Mutational analysis of a minibinder designed against NifX

A tryptophan on a helix near the C-terminus of the target marked one edge of the site examined here. From there the surface ran across a strand bearing histidine, proline, methionine and lysine to a helix rich in small side chains. The target was NifX, a bacterial protein associated with nitrogenase cofactor assembly, and the binder had 64 residues.

Target sequence: MKVAFATQDLKRVDAHFGWAKNIAIYDVDPDGHRFVEAVEFDGDLKEDGNEDKLAPKIEAIKDCAILYVAAIGGSGAARVVANNIHPMKVTQPEEISDLLGKLQAVLAGTPPPWLRKALAKGQERVLDFEE

Starting binder sequence: RKKKFLAFLLFYDDEELIEFLKDMAKYLRKNGFKKYSKEEKENFKSFYEDYFGDEDAFYYFLNQ

This is the structural model for those sequences.
């Protein structure tokens, strides 16, 4: 499944979603994780009078199941959840590698229901599992 | 009821999760929940239900 991280330095989750310089995207399975891409955004997009500054970021993460952020406002959260993406706020800057390891361990064990749904989103349930 | 899975597995404080859910509902109240598609509305309902086990949880928060 794809997981997105709002980051300034591509190493830590340290950015507010609305003005993150980068979104780093990884593919995570119980067996491992791999870097997919980093999408760079103009840092001047924040606080520009309620224009739709989030649309490029939402488009970049549409296929992701989870979005890690250091902060996110109600509007950003609503946009993310409306797209069936699970926003997760960290309480302090966390290394992306550490979060990936923890998430991988959860996936290898008994993931909670919401995380099992997130895995299913990454697999596109429409016709892939029907008989 | 609070979701210990989330707090344990993702290092999220249950109180921070509740405040996050309240903040999102507050935004939706003030900025127009009706503009969302049926699918988007279901995504909101499902998100809240995943943490509370109650299909009406979203509307409970929305009406605060």
């Amino acid at each position: 499944m794809k997981v997105a991280f709002a980051t300034q330095d591509l190493k830590r989750v340290d950015a507010h979603f609305g003005w993150a310089k980068n979104i780093a995207i990884y593919d995570v399975d119980p067996d491992g994780h791999r870097f997919v891409e980093a999408v760079e955004f103009d840092g001047d997009l924040k606080e520009d009078g309620n224009e739709d500054k989030l649309a490029p970021k939402i488009e970049a993460i549409k296929d992701c199941a989870i979005l890690y952020v250091a902060a996110i406002g109600g509007s950003g959260a609503a946009r993310v959840v409306a797209n069936n993406i699970h926003p997760m706020k960290v309480t302090q800057p966390e290394e992306i590698s550490d979060l990936l390891g923890k998430l991988q361990a959860v996936l290898a064990g008994t993931p909670p229901p919401w995380l099992r749904k997130a895995l299913a989103k990454g697999q596109e349930r429409v016709l892939d599992f029907e008989e | 009821r609070k979701k210990k899975f989330l707090a344990f597995l993702l290092f999220y404080d249950d109180e921070e999760l509740i405040e996050f859910l309240k903040d999102m509902a507050k935004y939706l109240r003030k900025n127009g929940f009706k503009k969302y598609s049926k699918e988007e509305k279901e995504n909101f309902k499902s998100f809240y239900e995943d943490y509370f086990g109650d299909e009406d949880a979203f509307y409970y928060f929305l009406n605060q």

All structures and binding effects were computed, and none was measured. Each trial applied mutations, always in the binder, to the best design so far, termed the reference. Initially, the binder's N-terminal loop lay near the target's Met88 and Trp114, its first helix covered target residues Gly74 to Val81, and its second helix reached from the target's Ala82 to Lys117.

In trial 1, F20M/M24I raised predicted binding. Both positions lay on the first helix. Met20 kept the target's Ala77 and Pro87 but lost Ile72, while Ile24 kept the target's Ala77 and Ala78 but lost Val81. The binder's Glu16 also gained a salt bridge to the target's Lys89. The compact side chains may have let the helix settle against this alanine-rich surface, although neither mutation was tested alone. This variant became the reference.

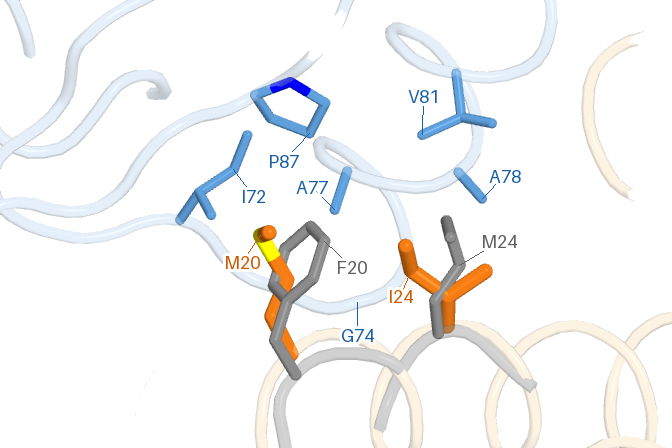
F20M and M24I near target Ile72, Ala77, Ala78, Val81 and Pro87, with old side chains gray, new ones orange and target residues blue. In every panel, a dashed line is a polar contact in that particular model; the text follows the consensus of the predictions, so the two can differ.

In trial 2, L6I/E16S/M20F lost to the reference on predicted binding. Phe20 recovered the target's Ile72, but Ser16, short and uncharged, could not keep the salt bridge to Lys89. Loop position 6 made no steady contact in either form, and neighboring binder residues lost the target's Lys102 and Leu103. Regaining aromatic packing apparently did not offset these losses.

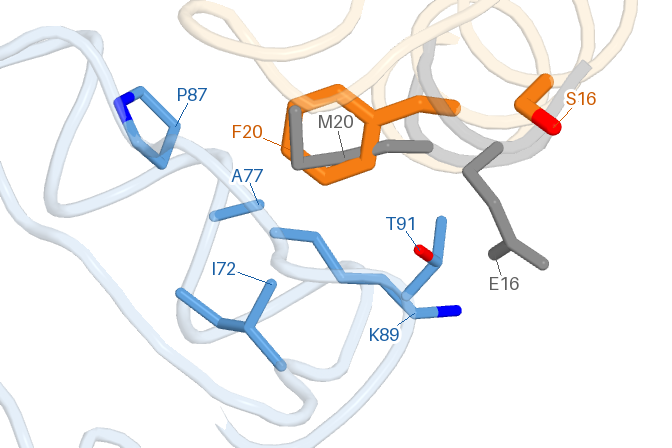
M20F and E16S near target Ile72, Ala77, Pro87 and Lys89.

With L10E/Y12M/K34E in trial 3, the binder was expected to grip about as tightly as the reference, which was retained. Glu10 gave up leucine's packing on the target's Leu103 and Val106, but the binder's Phe11 shifted onto both, perhaps compensating. Met12 covered the target's Met88 and Lys89 as tyrosine had, and position 34 stayed off the interface. The binder's Tyr51 lost its hydrogen bond to the target's His86.

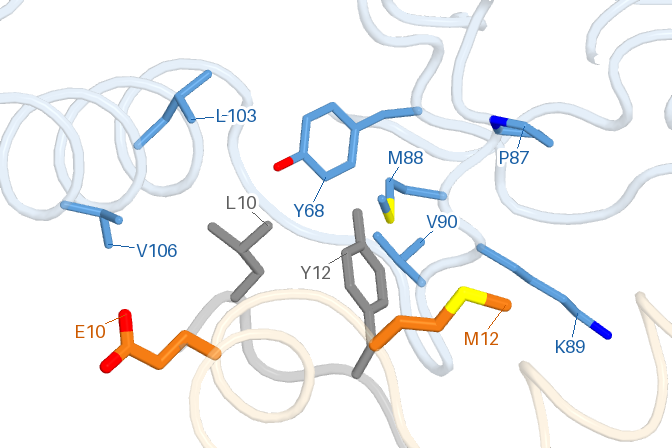
Y12M and L10E near target Met88, Lys89, Leu103 and Val106.

In trial 4, the model indicated that N43Y/D50F greatly weakened the interface, and it could not place the binder reliably. In the reference, these second-helix residues supplied hydrogen bonds, Asn43 to the backbone of the target's Ala82 and Asp50 to its His86. Bulky rings probably suited these polar positions poorly, but their separate effects were unresolved.

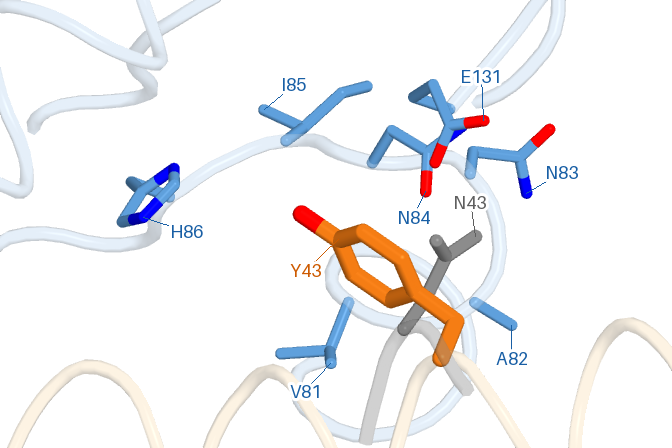
N43Y near target Val81, Ala82, Asn83 and Asn84.

In trial 5, L10I/Y36L/F44E sharply lowered predicted binding, again leaving the binding geometry uncertain. Loop residues Leu10 and Tyr36 had rested on the target's Leu103 and Val106 and on its Ala82, respectively. Phe44, on the second helix, had covered the target's Ala78, Val81 and Ala82. Placing a carboxylate against that nonpolar patch was a plausible cause, since burying an unpaired charge is costly.

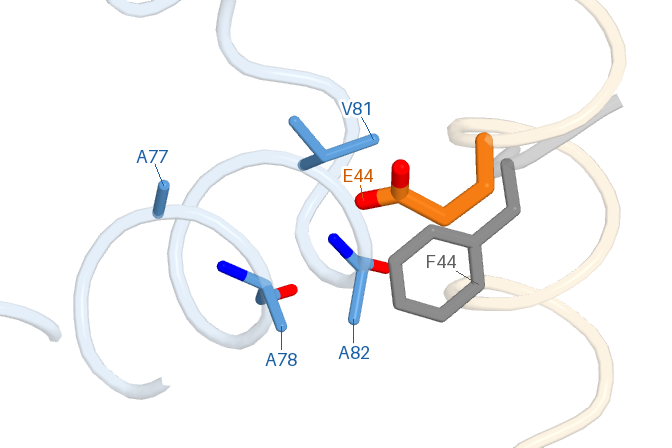
F44E near target Ala78, Val81 and Ala82, with the variant laid onto the earlier design's pose.

In trial 6, F5W/L28F/K35L was predicted to bind less well than the reference. Trp5 turned a glancing loop contact with the target's Pro112 into firmer packing, Phe28 lost leucine's marginal contact with Ala78, and position 35 remained away from the target. The binder's Tyr51 also separated from the target's His86. These small changes did not clearly explain the decline.

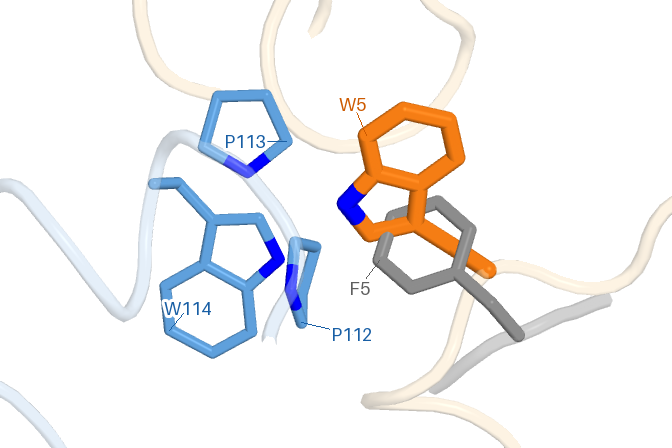
F5W near target Pro112, Pro113 and Trp114.

Once L6V/L10E/Y12M was introduced in trial 7, the predicted grip stayed about the same, and the reference stood. Position 6 still made no steady contact, Glu10 left the target, and Met12 preserved packing on Met88 and Lys89. The binder's Phe11 again moved from the target's Lys102 to Leu103 and Val106, while its Phe8 reached Met88. The loop seemed able to substitute one hydrophobic residue for another.

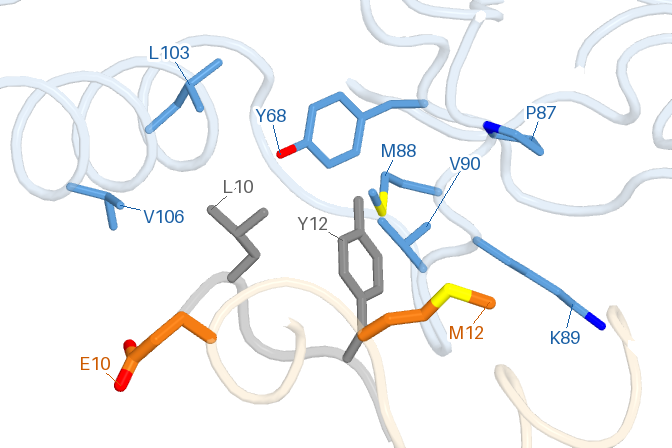
Y12M and L10E beside target Tyr68, Met88, Lys89, Leu103 and Val106.

In trial 8, the model suggested that L6V/Y27D left the interface about as strong, so neither mutation was kept. Val6 reached the target's Pro112, which leucine had not. On the first helix, Asp27 retained the target's Gly74 and Ser75 but lost Ala78, suggesting that this position did not require an aromatic ring.

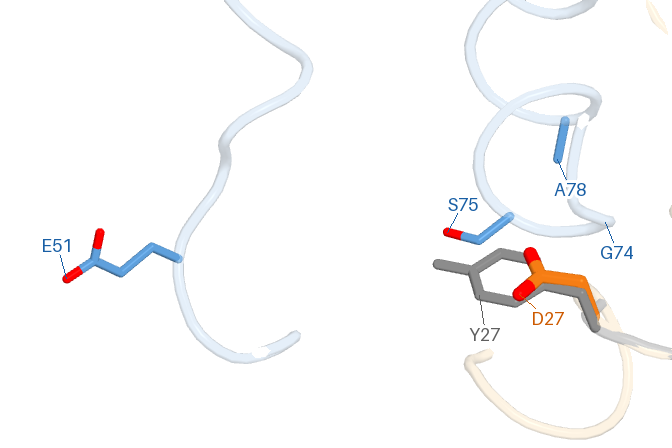
Y27D near target Gly74, Ser75 and Ala78.

In trial 9, L10I/E40A kept predicted binding steady and was not adopted. Ile10 lost the target's Leu103 and Val106, and the binder's Tyr12 slipped off Lys89. On the second helix, Ala40 met the target's Ala82 as glutamate had, so the charge appeared dispensable. Tolerance of L10I here pointed to Y36L or F44E as the likelier liability in trial 5.

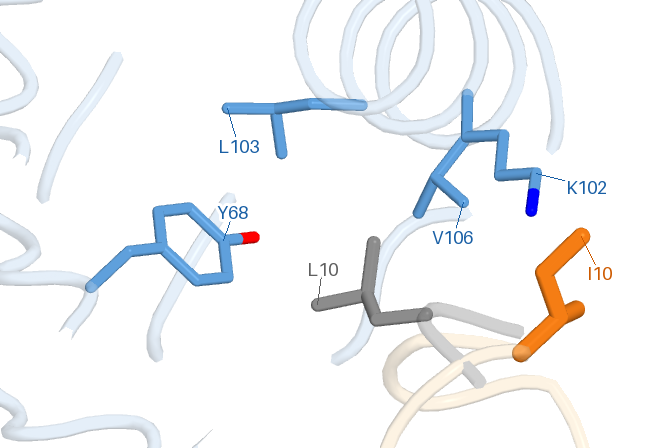
L10I near target Lys102, Leu103 and Val106.

In trial 10, Y12W/Y27Q/N43M fell behind the reference on modelled binding. Trp12 lost the target's Met88 and Lys89, and Gln27 lost Ala78. Met43 still lay against the target's Ala82 and Asn84 but could not form asparagine's hydrogen bond to the backbone. Because position 27 had already lost Ala78 without evident cost, positions 12 and 43 were the more probable causes.

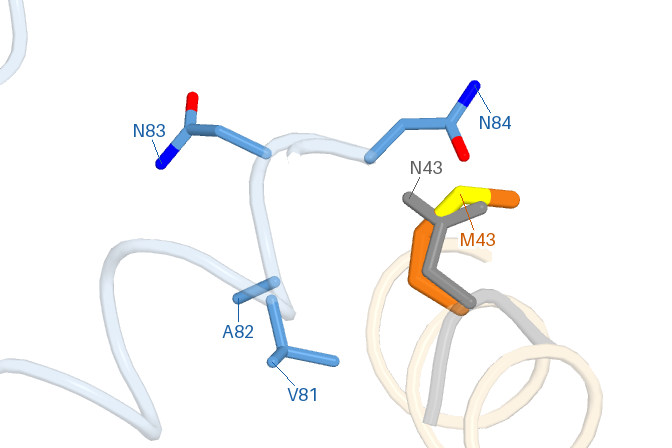
N43M near target Val81, Ala82 and Asn84.

With Y12M/L28V/Y51M in trial 11, the binder was expected to hold the target more tightly. Met12 kept the target's Met88 and Lys89, and Val28 only grazed Ala78, like leucine before it. On the second helix, Met51 traded tyrosine's hydrogen bond and packing with the target's His86 for packing on Met88 and Trp114. A flexible nonpolar chain plausibly suited that hydrophobic pair, though Y51M was not isolated. All three mutations entered the reference.

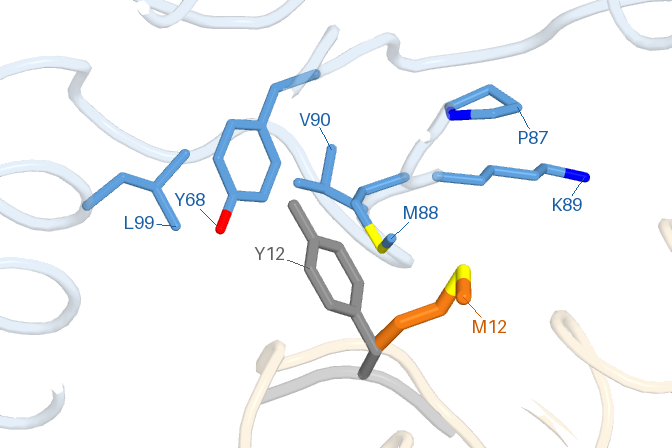
Y12M near target Tyr68, Pro87, Met88 and Lys89.

In trial 12, the model showed L9Q/E40D leaving interface strength essentially unchanged, and the reference was retained. Gln9 only brushed the target's Val106 and Pro112, much as leucine had brushed Val106, and the shorter Asp40 still reached Ala82. The backbone of the binder's Leu10 gained a hydrogen bond to the target's Tyr68, with no apparent net benefit.

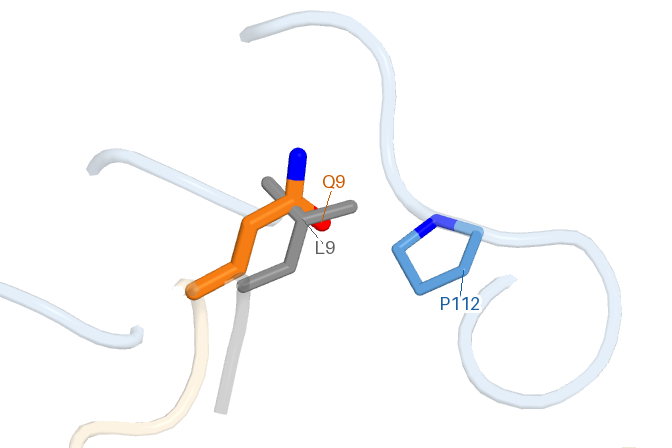
L9Q near target Pro112.

In trial 13, M12E/I24F greatly reduced predicted binding. Glu12 abandoned the target's Met88 and Lys89 and lay near Glu94, where like charges would repel. Phe24 exchanged the target's Ala77 for Val81 while keeping Ala78, and the binder's Glu16 shifted its packing from Lys89 to Thr91. Lost packing and repulsion in the loop, or excess bulk on the helix, could each have contributed.

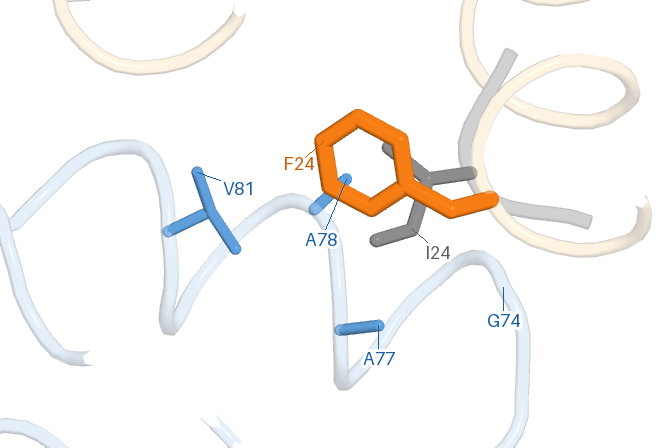
I24F near target Ala77, Ala78 and Val81.

In trial 14, F11D/Y27H roughly tied with the reference on predicted binding and was set aside. Asp11 kept phenylalanine's contact with the target's Lys102 and added a salt bridge to it, but also approached Glu94, so attraction and repulsion may have cancelled. His27 reproduced tyrosine's packing on the target's Gly74, Ser75 and Ala78.

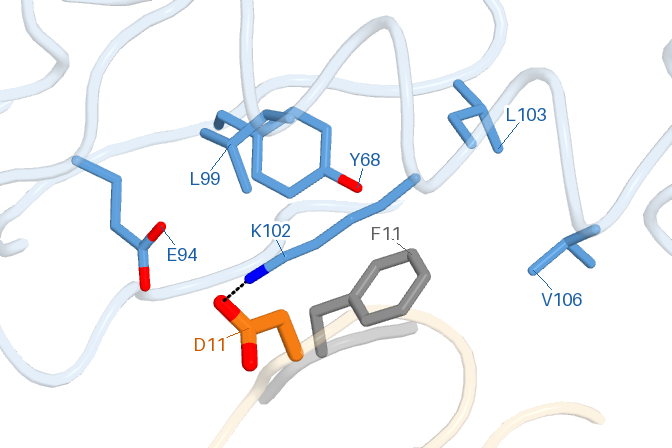
F11D near target Glu94 and Lys102.

Once F8P/L9K/F58L was made in trial 15, the binder was predicted to grip more tightly. Neither loop position 8 nor position 58, on the third helix, contacted the target steadily before or after. Lys9 merely skimmed the target's Lys102, where leucine had skimmed Val106. The contacts did not explain the gain, though proline might have restrained the loop. This variant became the reference.

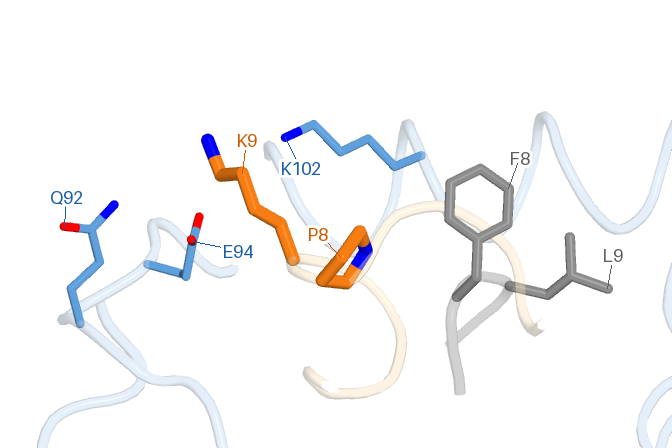
L9K and F8P near target Gln92, Glu94 and Lys102, with the old binder laid onto the new pose.

In trial 16, the model indicated that D23S/E40L/F47L severely weakened the interface, and the binder shifted position. Ser23 turned a faint contact with the target's Gly74 into a backbone hydrogen bond, and Leu40 moved from Ala82 to Ala78 and Val81. Leu47 kept the target's Val81 and His86 but lost Pro87. The binder's Phe44 lost Ala78 and Ala82, and its Asp50 lost the hydrogen bond to His86. The smaller residue at 47, the relocated residue at 40, or both may have unseated the second helix.

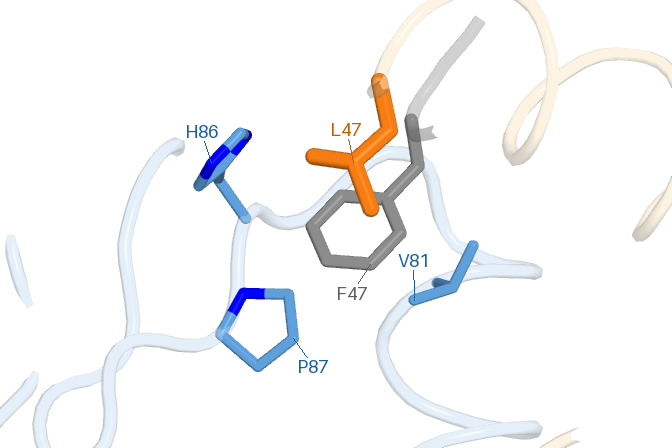
F47L near target Val81, His86 and Pro87.

In trial 17, K9T/F44L/D50W lowered predicted binding. Thr9 lost a marginal contact, and Leu44 held only the target's Val81, giving up Ala78 and Ala82. Trp50 lay against the target's Pro113 and Trp114 but forfeited aspartate's hydrogen bond to His86 and salt bridge to Lys117. The added nonpolar contact apparently did not make up for these losses.

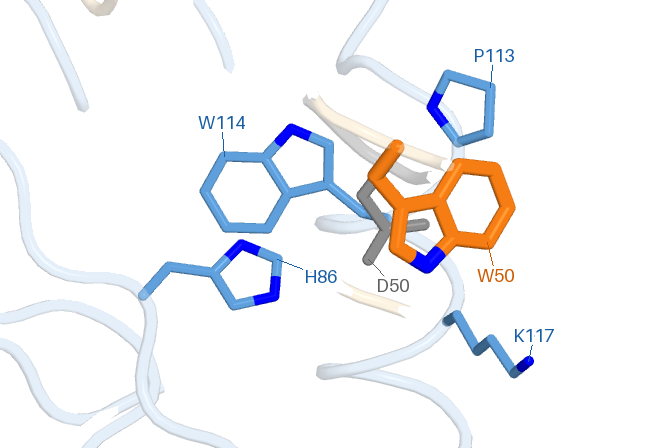
D50W near target His86, Pro113, Trp114 and Lys117.

In trial 18, K9E/F47Y was expected to lose to the reference on binding. Glu9 grazed the target's Lys102 as lysine had. Tyr47 kept the target's Val81, His86 and Pro87 and added a hydrogen bond to the Pro87 backbone. The contacts did not account for the decline, which might have reflected the charge reversal or the cost of burying a hydroxyl.

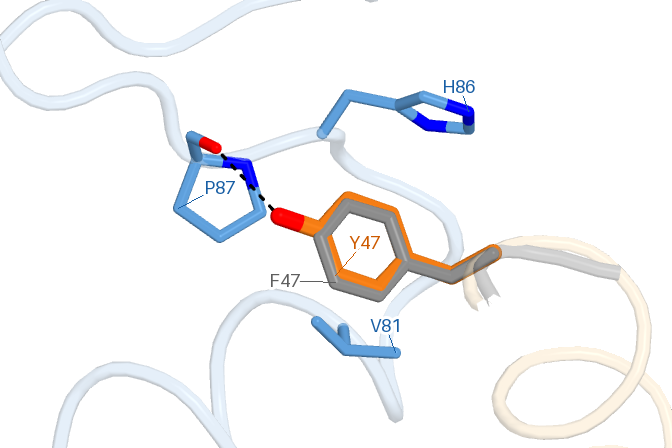
F47Y near target Val81, His86 and Pro87.

The best design overall came from trial 15 and carried F8P/L9K/Y12M/F20M/M24I/L28V/Y51M/F58L. It was predicted to bind far better than the starting design, with a confidently modelled interface.

Final binder sequence: RKKKFLAPKLFMDDEELIEMLKDIAKYVRKNGFKKYSKEEKENFKSFYEDMFGDEDALYYFLNQ

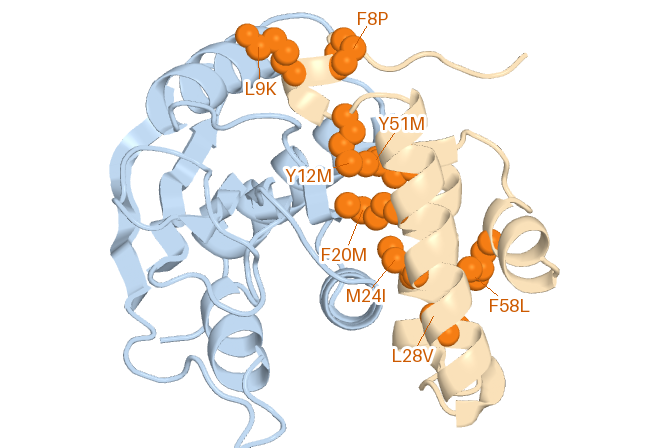
The final complex, with the target pale blue, the binder pale orange and side chains differing from the start as orange spheres.

Although mutations were always tested in combination, the predictions favored an interface carried by the binder's second helix. Phe44 covered the target's Ala78, Val81 and Ala82, and Phe47 covered its Val81, His86 and Pro87. Beside them, Asn43 hydrogen-bonded to the target's Ala82 backbone, and Asp50 paired with its His86 and Lys117. Every variant altering one of these four binder residues fared worse. Elsewhere, the favored designs used flexible or compact nonpolar binder residues: Met51 against the target's Met88 and Trp114, Met12 against Met88 and Lys89, Met20 against Pro87, and Ile24 against Ala77 and Ala78. An acidic residue at binder position 16 complemented the target's Lys89.

Binder positions 10 and 27 tolerated varied chemistry, and position 40 accepted alanine or aspartate. The predictions argued against charge at binder position 44, smaller side chains at 44 or 47, large hydrophobic replacements at 43 or 50, aromatic bulk at 20 or 24, and tryptophan or glutamate at 12, the latter lying close to the target's Glu94.